The target is a glutathione-specific gamma-glutamylcyclotransferase from Brucellaceae, an enzyme that breaks down glutathione; the sequence used here may represent a single domain. Its binder-facing site is built mainly from loops and helices, with a few strand residues, and mixes aromatic and aliphatic side chains with charged ones.

Target sequence: MDSSHTDFVFQNNVADSGSDFWVFGYGSLMWRPGFDSAENIPALLTGFSRSLCIYSHVYRGTPELPGLVLGLNSGGFCHGQAFRVTADNRLPVMNYLREREQISGVYVEKWLTVELADGRDVEALVYVADPLHKQYAGGLSAEDMALLVRRASGQAGPNRDYVANTARHLQAMDIWDERLEAVLKLLDNHTD

Starting sequence of the 64-residue minibinder: MREPNLKSEESRRKYEEAERVAASIAAQGGMTEETKEQFAEIAQFGRETGDEELIESVEAFIFF

Backbone model:
């Protein structure tokens, strides 16, 4: 079913095409959003957490020895960034984000409430991991994640480099991601 | 739109190719095996030449 909405009331719930809208970034959108925004502010998403919950079969692993990349997984919370996109940029930014999602196809577009650092609650566009996709890697322990990350490498290089670089980007934005840091600690404590 | 700080003219041409591939995905209505291979080859080039900025720039088209 590809009906974007059952009626026009849904359009009003996510702001109409003539209004500003918000995008929530938890990963590469935060340091490489790819669009202009009028406002950029730290935000908290409750109900989803940043996790290595997507198998990578090409860029950070192979089908035979897959790696892991970031997604938003159900449960917990996520500190990220909210971007306000002006009404004038709504259509081109929405098209850009949907095109970007189509490249991998592993995410689902959702409108979710996020709490901005200044106390405002806003509805934001969020791309969460699709738990029905064959590349969904839910339910892995930090130990299982570390085993995969340690061994995997793909066309973009070792999976451990992806994880370390991602954590570094987050730290530069004053985000200490406990899940990601736990995996990195396990990688550092292992010697092959 | 912020441009990546790429290490060479060849890396810049590879990034511009990635932009064209991303645009073609929109025109086609989705990713194909050919466009997956094109992105993978560009990422591989970044790895082989040590251009981390190119690698991350290409991955930003793919992962959120």
């Amino acid at each position: 079913m590809d009906s974007s909405h059952t009626d026009f009331v849904f359009q009003n719930n996510v702001a109409d095409s003539g209004s500003d809208f918000w995008v929530f970034g938890y990963g590469s959108l935060m340091w490489r959003p790819g669009f202009d925004s009028a406002e950029n502010i730290p935000a908290l998403l409750t109900g989803f957490s940043r996790s290595l919950c997507i198998y990578s079969h090409v860029y950070r692993g192979t089908p035979e020895l897959p790696g892991l990349v970031l997604g938003l997984n159900s449960g917990g919370f996520c500190h990220g960034q909210a971007f306000r996109v002006t009404a004038d940029n709504r259509l081109p930014v929405m098209n850009y984000l949907r095109e970007r999602e189509q490249i991998s196809g592993v995410y689902v577009e959702k409108w979710l409430t996020v709490e901005l650092a200044d106390g405002r609650d806003v509805e934001a566009l969020v791309y969460v991991a699709d738990p029905l996709h064959k590349q969904y890697a839910g339910g892995l322990s930090a130990e299982d994640m570390a085993l995969l990350v340690r061994r995997a490498s793909g066309q973009a290089g070792p999976n451990r480099d992806y994880v370390a670089n991602t954590a570094r980007h987050l730290q530069a934005m004053d985000i200490w991601d406990e899940r990601l840091e736990a995996v990195l600690k396990l990688l550092d404590n292992h010697t092959d | 739109m912020r441009e990546p700080n790429l290490k060479s003219e060849e890396s810049r041409r590879k990034y511009e190719e990635a932009e064209r591939v991303a645009a073609s995905i929109a025109a086609q209505g989705g990713m194909t095996e050919e466009t997956k291979e094109q992105f993978a080859e560009i990422a591989q080039f970044g790895r082989e030449t040590g251009d981390e900025e190119l690698i991350e720039s290409v991955e930003a088209f793919i992962f959120f």

Every structure and binding outcome described here is a computational prediction, and none comes from an experiment.

In the starting model, binder helices 1 and 2 lie against target Ile103, and helix 2 also meets target Tyr59 and the loop running from Gln155 to Gly157. Helix 3 forms salt bridges with target Arg32 and Arg60, and the binder ends in Phe63 and Phe64, which sit beside target Ser28. Each step makes one substitution in the parent sequence, meaning the best binder up to that point, and is judged against it.

Step 1 makes p.Phe39Tyr in helix 2, where the phenylalanine rests against target Tyr59 and Ile103. The predicted effect is negative, and Phe39 stays. The variant cannot be placed on the target with confidence, so its contacts are unknown. Tyrosine adds only a hydroxyl group, which may be costly to bury in a largely nonpolar contact.

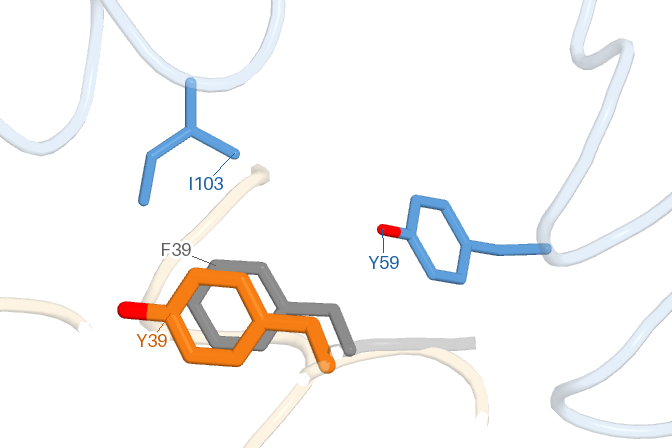
The p.Phe39Tyr site with target Tyr59 and Ile103, showing the old side chain in gray, the new one in orange and target residues in blue. Throughout, dashed lines are the polar contacts of just the one model drawn; the description keeps to bonds found in a majority of the models.

Step 2, p.Ile55Trp, replaces a helix 3 residue that touches target Ala156. By the model, this variant is far less likely to bind, and it is discarded. No reliable arrangement of the complex emerges. A plausible reason is that the indole ring is too large for the space beside the target loop.

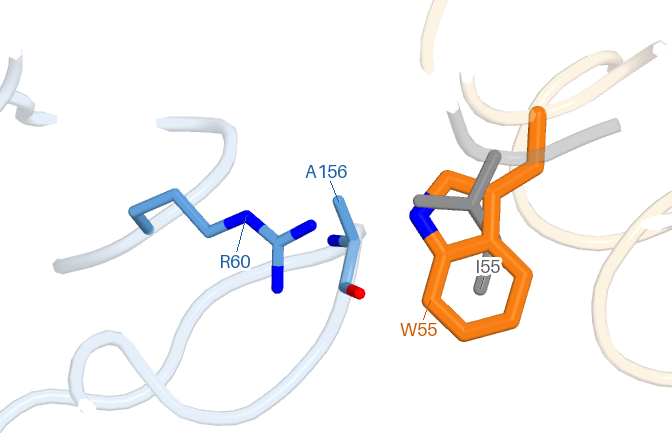
The p.Ile55Trp substitution beside target Arg60 and Ala156.

In step 3, p.Gln44Arg alters a helix 2 glutamine that lies against target Gln155 and shares a backbone-to-backbone hydrogen bond with it. The predicted effect is strongly positive, and Arg44 enters the parent sequence. Arginine keeps both interactions and adds a side-chain hydrogen bond to Gln155. A larger side chain may suit this position beside the loop, although the contacts do not establish that the added bond causes the gain.

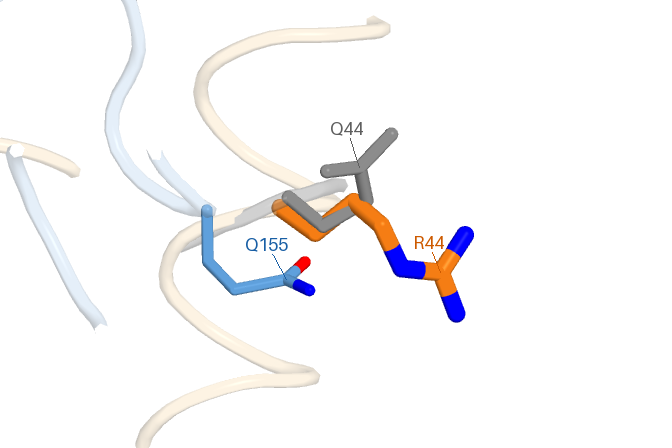
The p.Gln44Arg substitution next to target Gln155.

Step 4 introduces p.Phe63Glu near the binder's C terminus. The phenylalanine contacts target Tyr59 and Val69 and makes backbone hydrogen bonds to target Ser28 and Arg100. The variant is less likely to bind, by the model, so Phe63 is retained. Glutamate preserves those bonds but trades the nonpolar contacts for packing and a hydrogen bond with target Tyr162. Binder Phe64 also loses a backbone bond to Ser28 and another to target Tyr107. A carboxylate probably fills this space poorly and unsettles the neighboring residue.

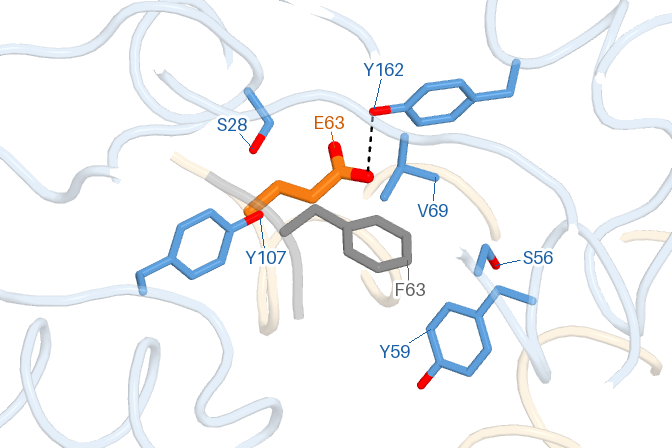
The p.Phe63Glu site among target Ser28, Ser56, Tyr59, Val69, Tyr107 and Tyr162.

Step 5 tests p.Arg47Tyr in helix 2, where the arginine lies over target Ala156 and Gly157 and donates a hydrogen bond to the backbone of Gly154. The predicted effect is neutral, and the parent sequence stands. Tyrosine loses the hydrogen bond but covers the same two residues and reaches target Pro158. Elsewhere, binder Ala43 gains contact with target Tyr59, while binder Ile55 loses contact with Ala156. These gains and losses may roughly cancel.

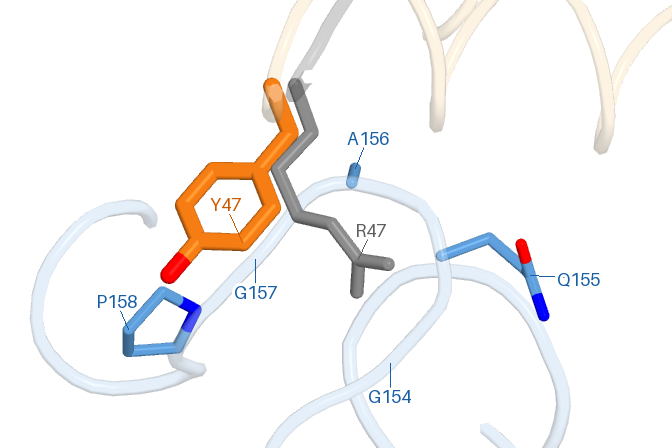
The p.Arg47Tyr substitution along the target segment from Gly154 to Pro158.

Step 6, p.Lys36Glu, reverses the charge of a helix 2 residue that only grazes target Tyr59. The model makes this variant more likely to bind, and Glu36 is carried forward. The glutamate settles against target Val58 and makes a backbone hydrogen bond to Tyr59. Binder Ile62 gains a backbone bond to target Ser104, while those from binder Phe63 to target Arg100 and binder Phe64 to target Gly27 disappear. Glu36 forms no salt bridge with the target, so closer seating on this loop is a likelier explanation than direct charge pairing.

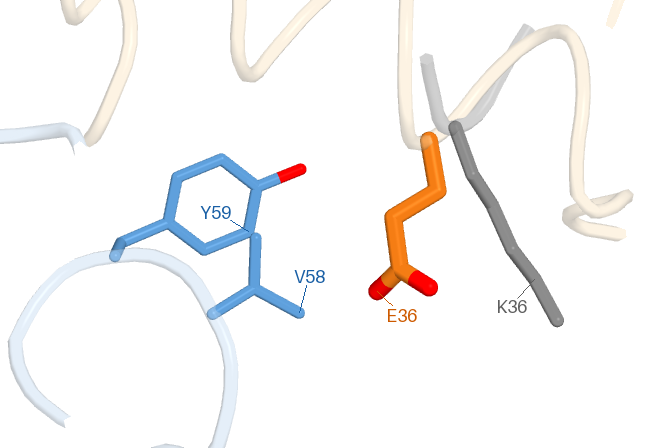
The p.Lys36Glu substitution with target Val58 and Tyr59.

In step 7, p.Pro4Val changes a proline in the binder's N-terminal loop that has only marginal contact with target Arg32. Predicted binding is essentially unchanged, and Pro4 remains. Valine touches Arg32 just as lightly, suggesting that this position contributes little to the interface.

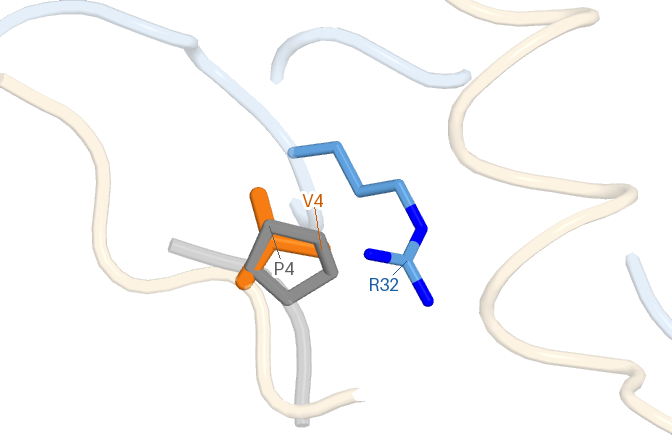
The p.Pro4Val substitution near target Arg32.

Step 8 makes p.Ala40Leu in helix 2, where the alanine sits against target Gln155. The predicted effect is strongly negative, and the substitution is dropped. Leucine keeps that contact and also reaches target Val58 and Tyr59. However, binder Glu36 loses its interactions with both residues, and binder Phe39 comes away from Tyr59. New contacts from binder Glu52 to target Arg60 and Asn165, the first a salt bridge, do not compensate, nor does a restored bond from binder Phe63 to target Arg100. The larger side chain appears to gain its contacts by displacing its neighbors.

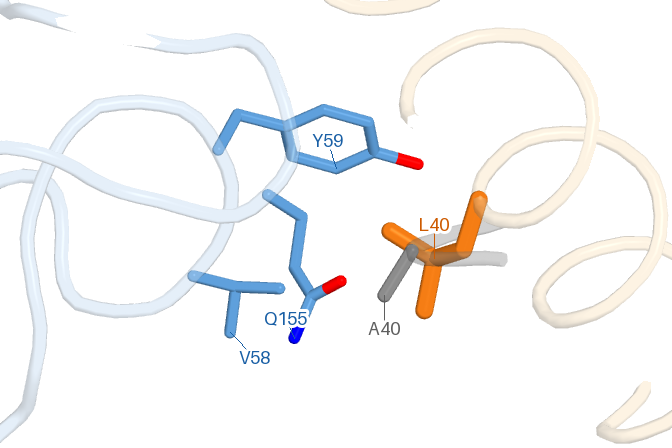
The p.Ala40Leu site with target Val58, Tyr59 and Gln155.

Step 9 introduces p.Ile62Phe at the end of helix 3. The isoleucine contacts target Tyr59 and Ile103 and makes a backbone hydrogen bond to Ser104. By the model, the result is less likely to bind, and Ile62 is kept. Phenylalanine touches the same two side chains but loses the Ser104 bond. The binder's tail also rearranges: Phe63 leaves target Tyr59 and gains contacts with Arg100 and Tyr162, while Phe64 exchanges its backbone bonds to target Ser28 for one to Tyr26. The bulkier ring probably shifts the tail out of its preferred position.

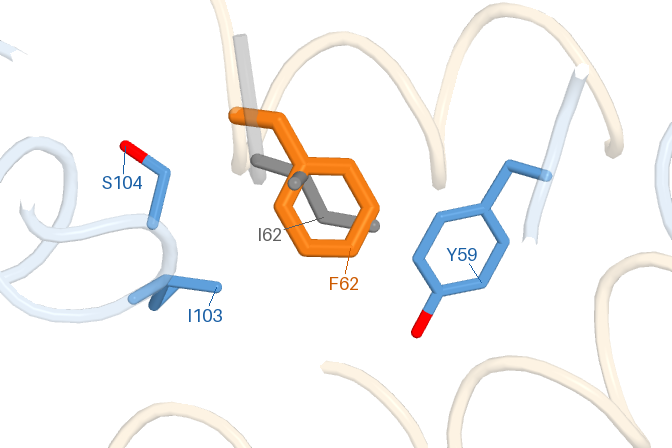
The p.Ile62Phe substitution beside target Tyr59, Ile103 and Ser104.

Step 10, p.Pro4Leu, returns to the loop proline that brushes target Arg32. The variant is about as likely to bind as the parent sequence, by the model, and is not adopted. Leucine also makes only a glancing contact with Arg32, so its extra nonpolar surface seems to find nothing to cover.

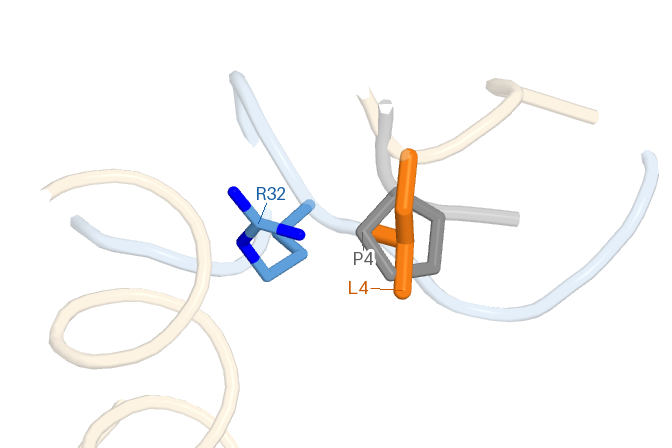
The p.Pro4Leu substitution near target Arg32.

In step 11, p.Met31Ala shortens a residue in the loop between helices 1 and 2 that leans on target Ile103. The predicted effect is negligible, and Met31 stays. Alanine only skims target Gln102 and Ile103. The methionine contact appears dispensable, perhaps because other binder residues also cover Ile103.

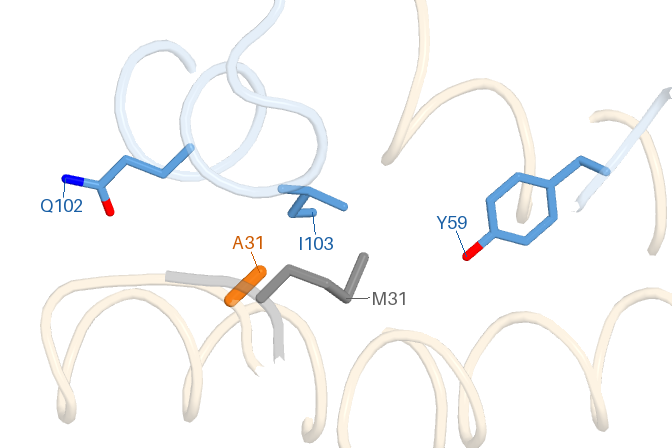
The p.Met31Ala site with target Tyr59, Gln102 and Ile103.

Step 12 tests p.Glu36Gly, at the helix 2 glutamate that touches target Val58 and makes a backbone hydrogen bond to Tyr59. Here the predicted effect is negative, so Glu36 is retained. Glycine loses both interactions and keeps only a faint contact with Tyr59, although the binder's tail gains backbone bonds to target Gly27, Leu29 and Arg100. Both lysine and glycine fail to engage Val58 and fare worse than glutamate, which supports a role for that contact. Glycine may also destabilize the helix.

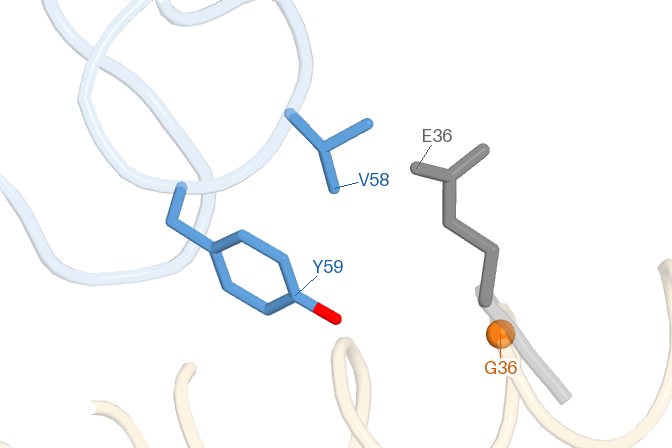
The p.Glu36Gly substitution with target Val58 and Tyr59.

Step 13, p.Pro4Glu, places a negative charge where the proline lightly touches target Arg32. The model shows no appreciable change in the likelihood of binding, and the parent sequence is unaltered. Glutamate forms no persistent contact with the target, despite the nearby arginine. The similar results for valine, leucine and glutamate suggest that position 4 lies outside the working interface.

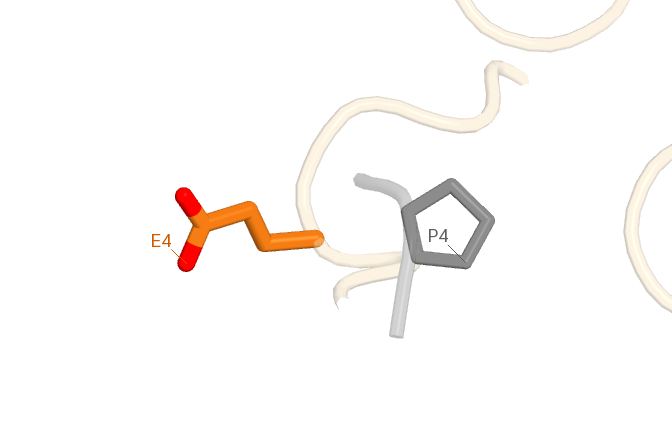
The p.Pro4Glu site, with the old binder superimposed on the new pose and no target residue near enough to draw.

Step 14 makes p.Ile25Ala in helix 1, where the isoleucine presses against target Ile103. The predicted effect is positive, and Ala25 joins the parent sequence. Alanine scarcely reaches Ile103, but binder Met31 now forms a backbone-to-backbone hydrogen bond with that residue. Binder Phe39 loses contact with Ile103, and binder Phe63 with target Tyr59. Removing bulk may let the two backbones approach each other, with the new bond outweighing the lost packing.

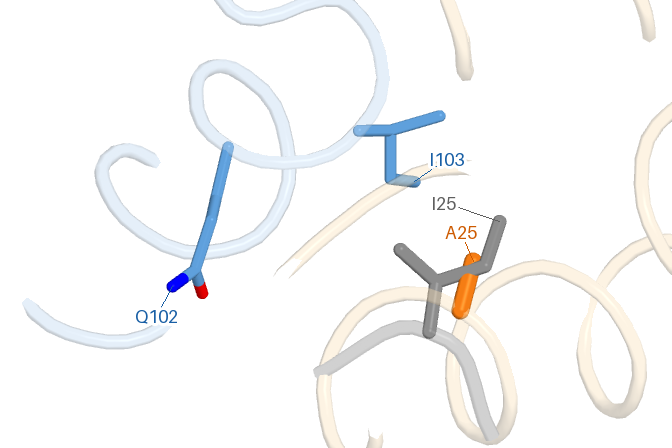
The p.Ile25Ala substitution beside target Gln102 and Ile103.

In step 15, p.Ile55Val removes one carbon from the helix 3 side chain that meets target Ala156. The predicted effect is neutral, and Ile55 remains. Valine maintains the Ala156 contact. Taken with the tryptophan result, this suggests that a modest branched side chain is sufficient here and that a much larger one does not fit.

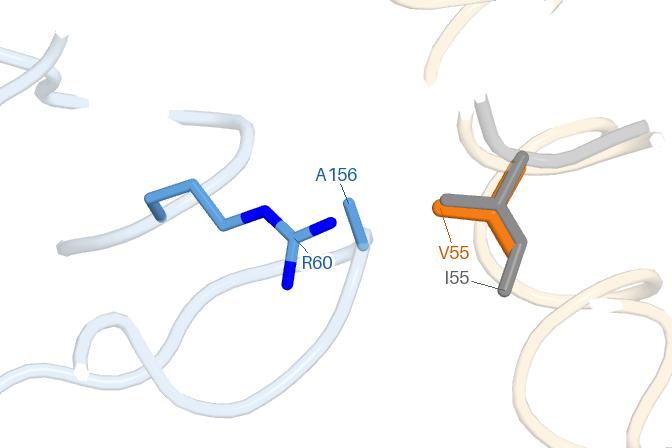
The p.Ile55Val substitution beside target Arg60 and Ala156.

Step 16 introduces p.Arg44Tyr in helix 2, where the arginine lies against target Gln155 and hydrogen-bonds to it. By the model, the variant is neither more nor less likely to bind, and Arg44 is kept. Tyrosine makes only a backbone-to-backbone hydrogen bond with Gln155. The arginine's side-chain bond therefore seems inessential, and the contacts do not explain why tyrosine matches arginine when glutamine falls well short.

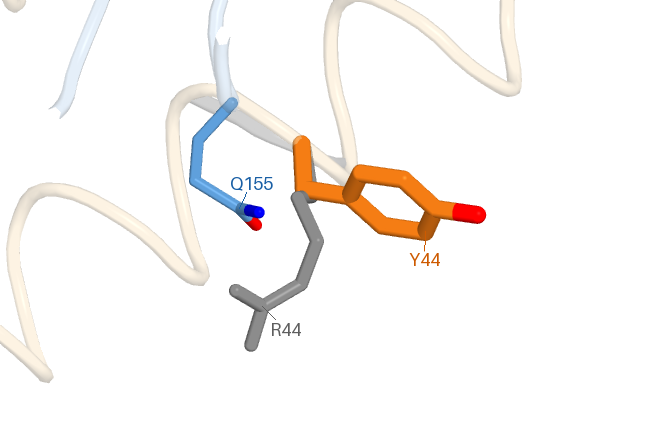
The p.Arg44Tyr substitution next to target Gln155.

The best design is the one reached in step 14, p.Ile25Ala/p.Lys36Glu/p.Gln44Arg. By the model, it is far more likely to bind than the starting design, and its interface is predicted with confidence.

Final sequence: MREPNLKSEESRRKYEEAERVAASAAAQGGMTEETEEQFAEIARFGRETGDEELIESVEAFIFF

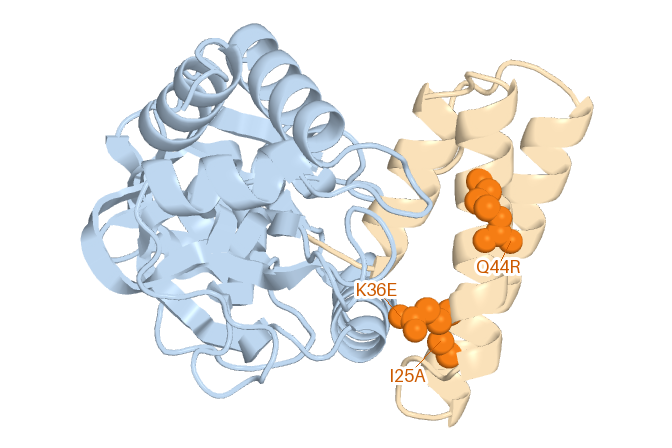
The whole final complex, with the target in pale blue, the binder in pale orange and the side chains of p.Ile25Ala/p.Lys36Glu/p.Gln44Arg as orange spheres.

Overall, the predictions favor a binder with a nonpolar C-terminal end whose backbone can hydrogen-bond to target Ser28 and Ser104. Isoleucine is preferred to phenylalanine at binder position 62, and phenylalanine to glutamate at 63. Binder Phe64 sits among target Tyr26, Leu29, Arg100, Glu101, Tyr107 and Tyr127. Along helix 3, binder Glu53 and Glu56 pair with target Arg32, and binder Glu59 with target Arg60. Phe64 and these acidic residues are never varied, so their importance is inferred from contacts alone.

On helix 2, the predictions favor glutamate at position 36 against target Val58, phenylalanine at 39 against target Tyr59, and both a small residue at 40 and arginine or tyrosine at 44 beside target Gln155. Alanine is preferred to isoleucine at binder position 25, near target Ile103. Binder position 55 accepts isoleucine or valine, 47 accepts arginine or tyrosine, and 4 and 31 tolerate the substitutions tried. The changes to avoid, by the model, are above all added bulk at positions 40 and 55, followed by a hydroxyl on the ring at 39, an aromatic ring at 62, a negative charge at 63 and glycine at 36.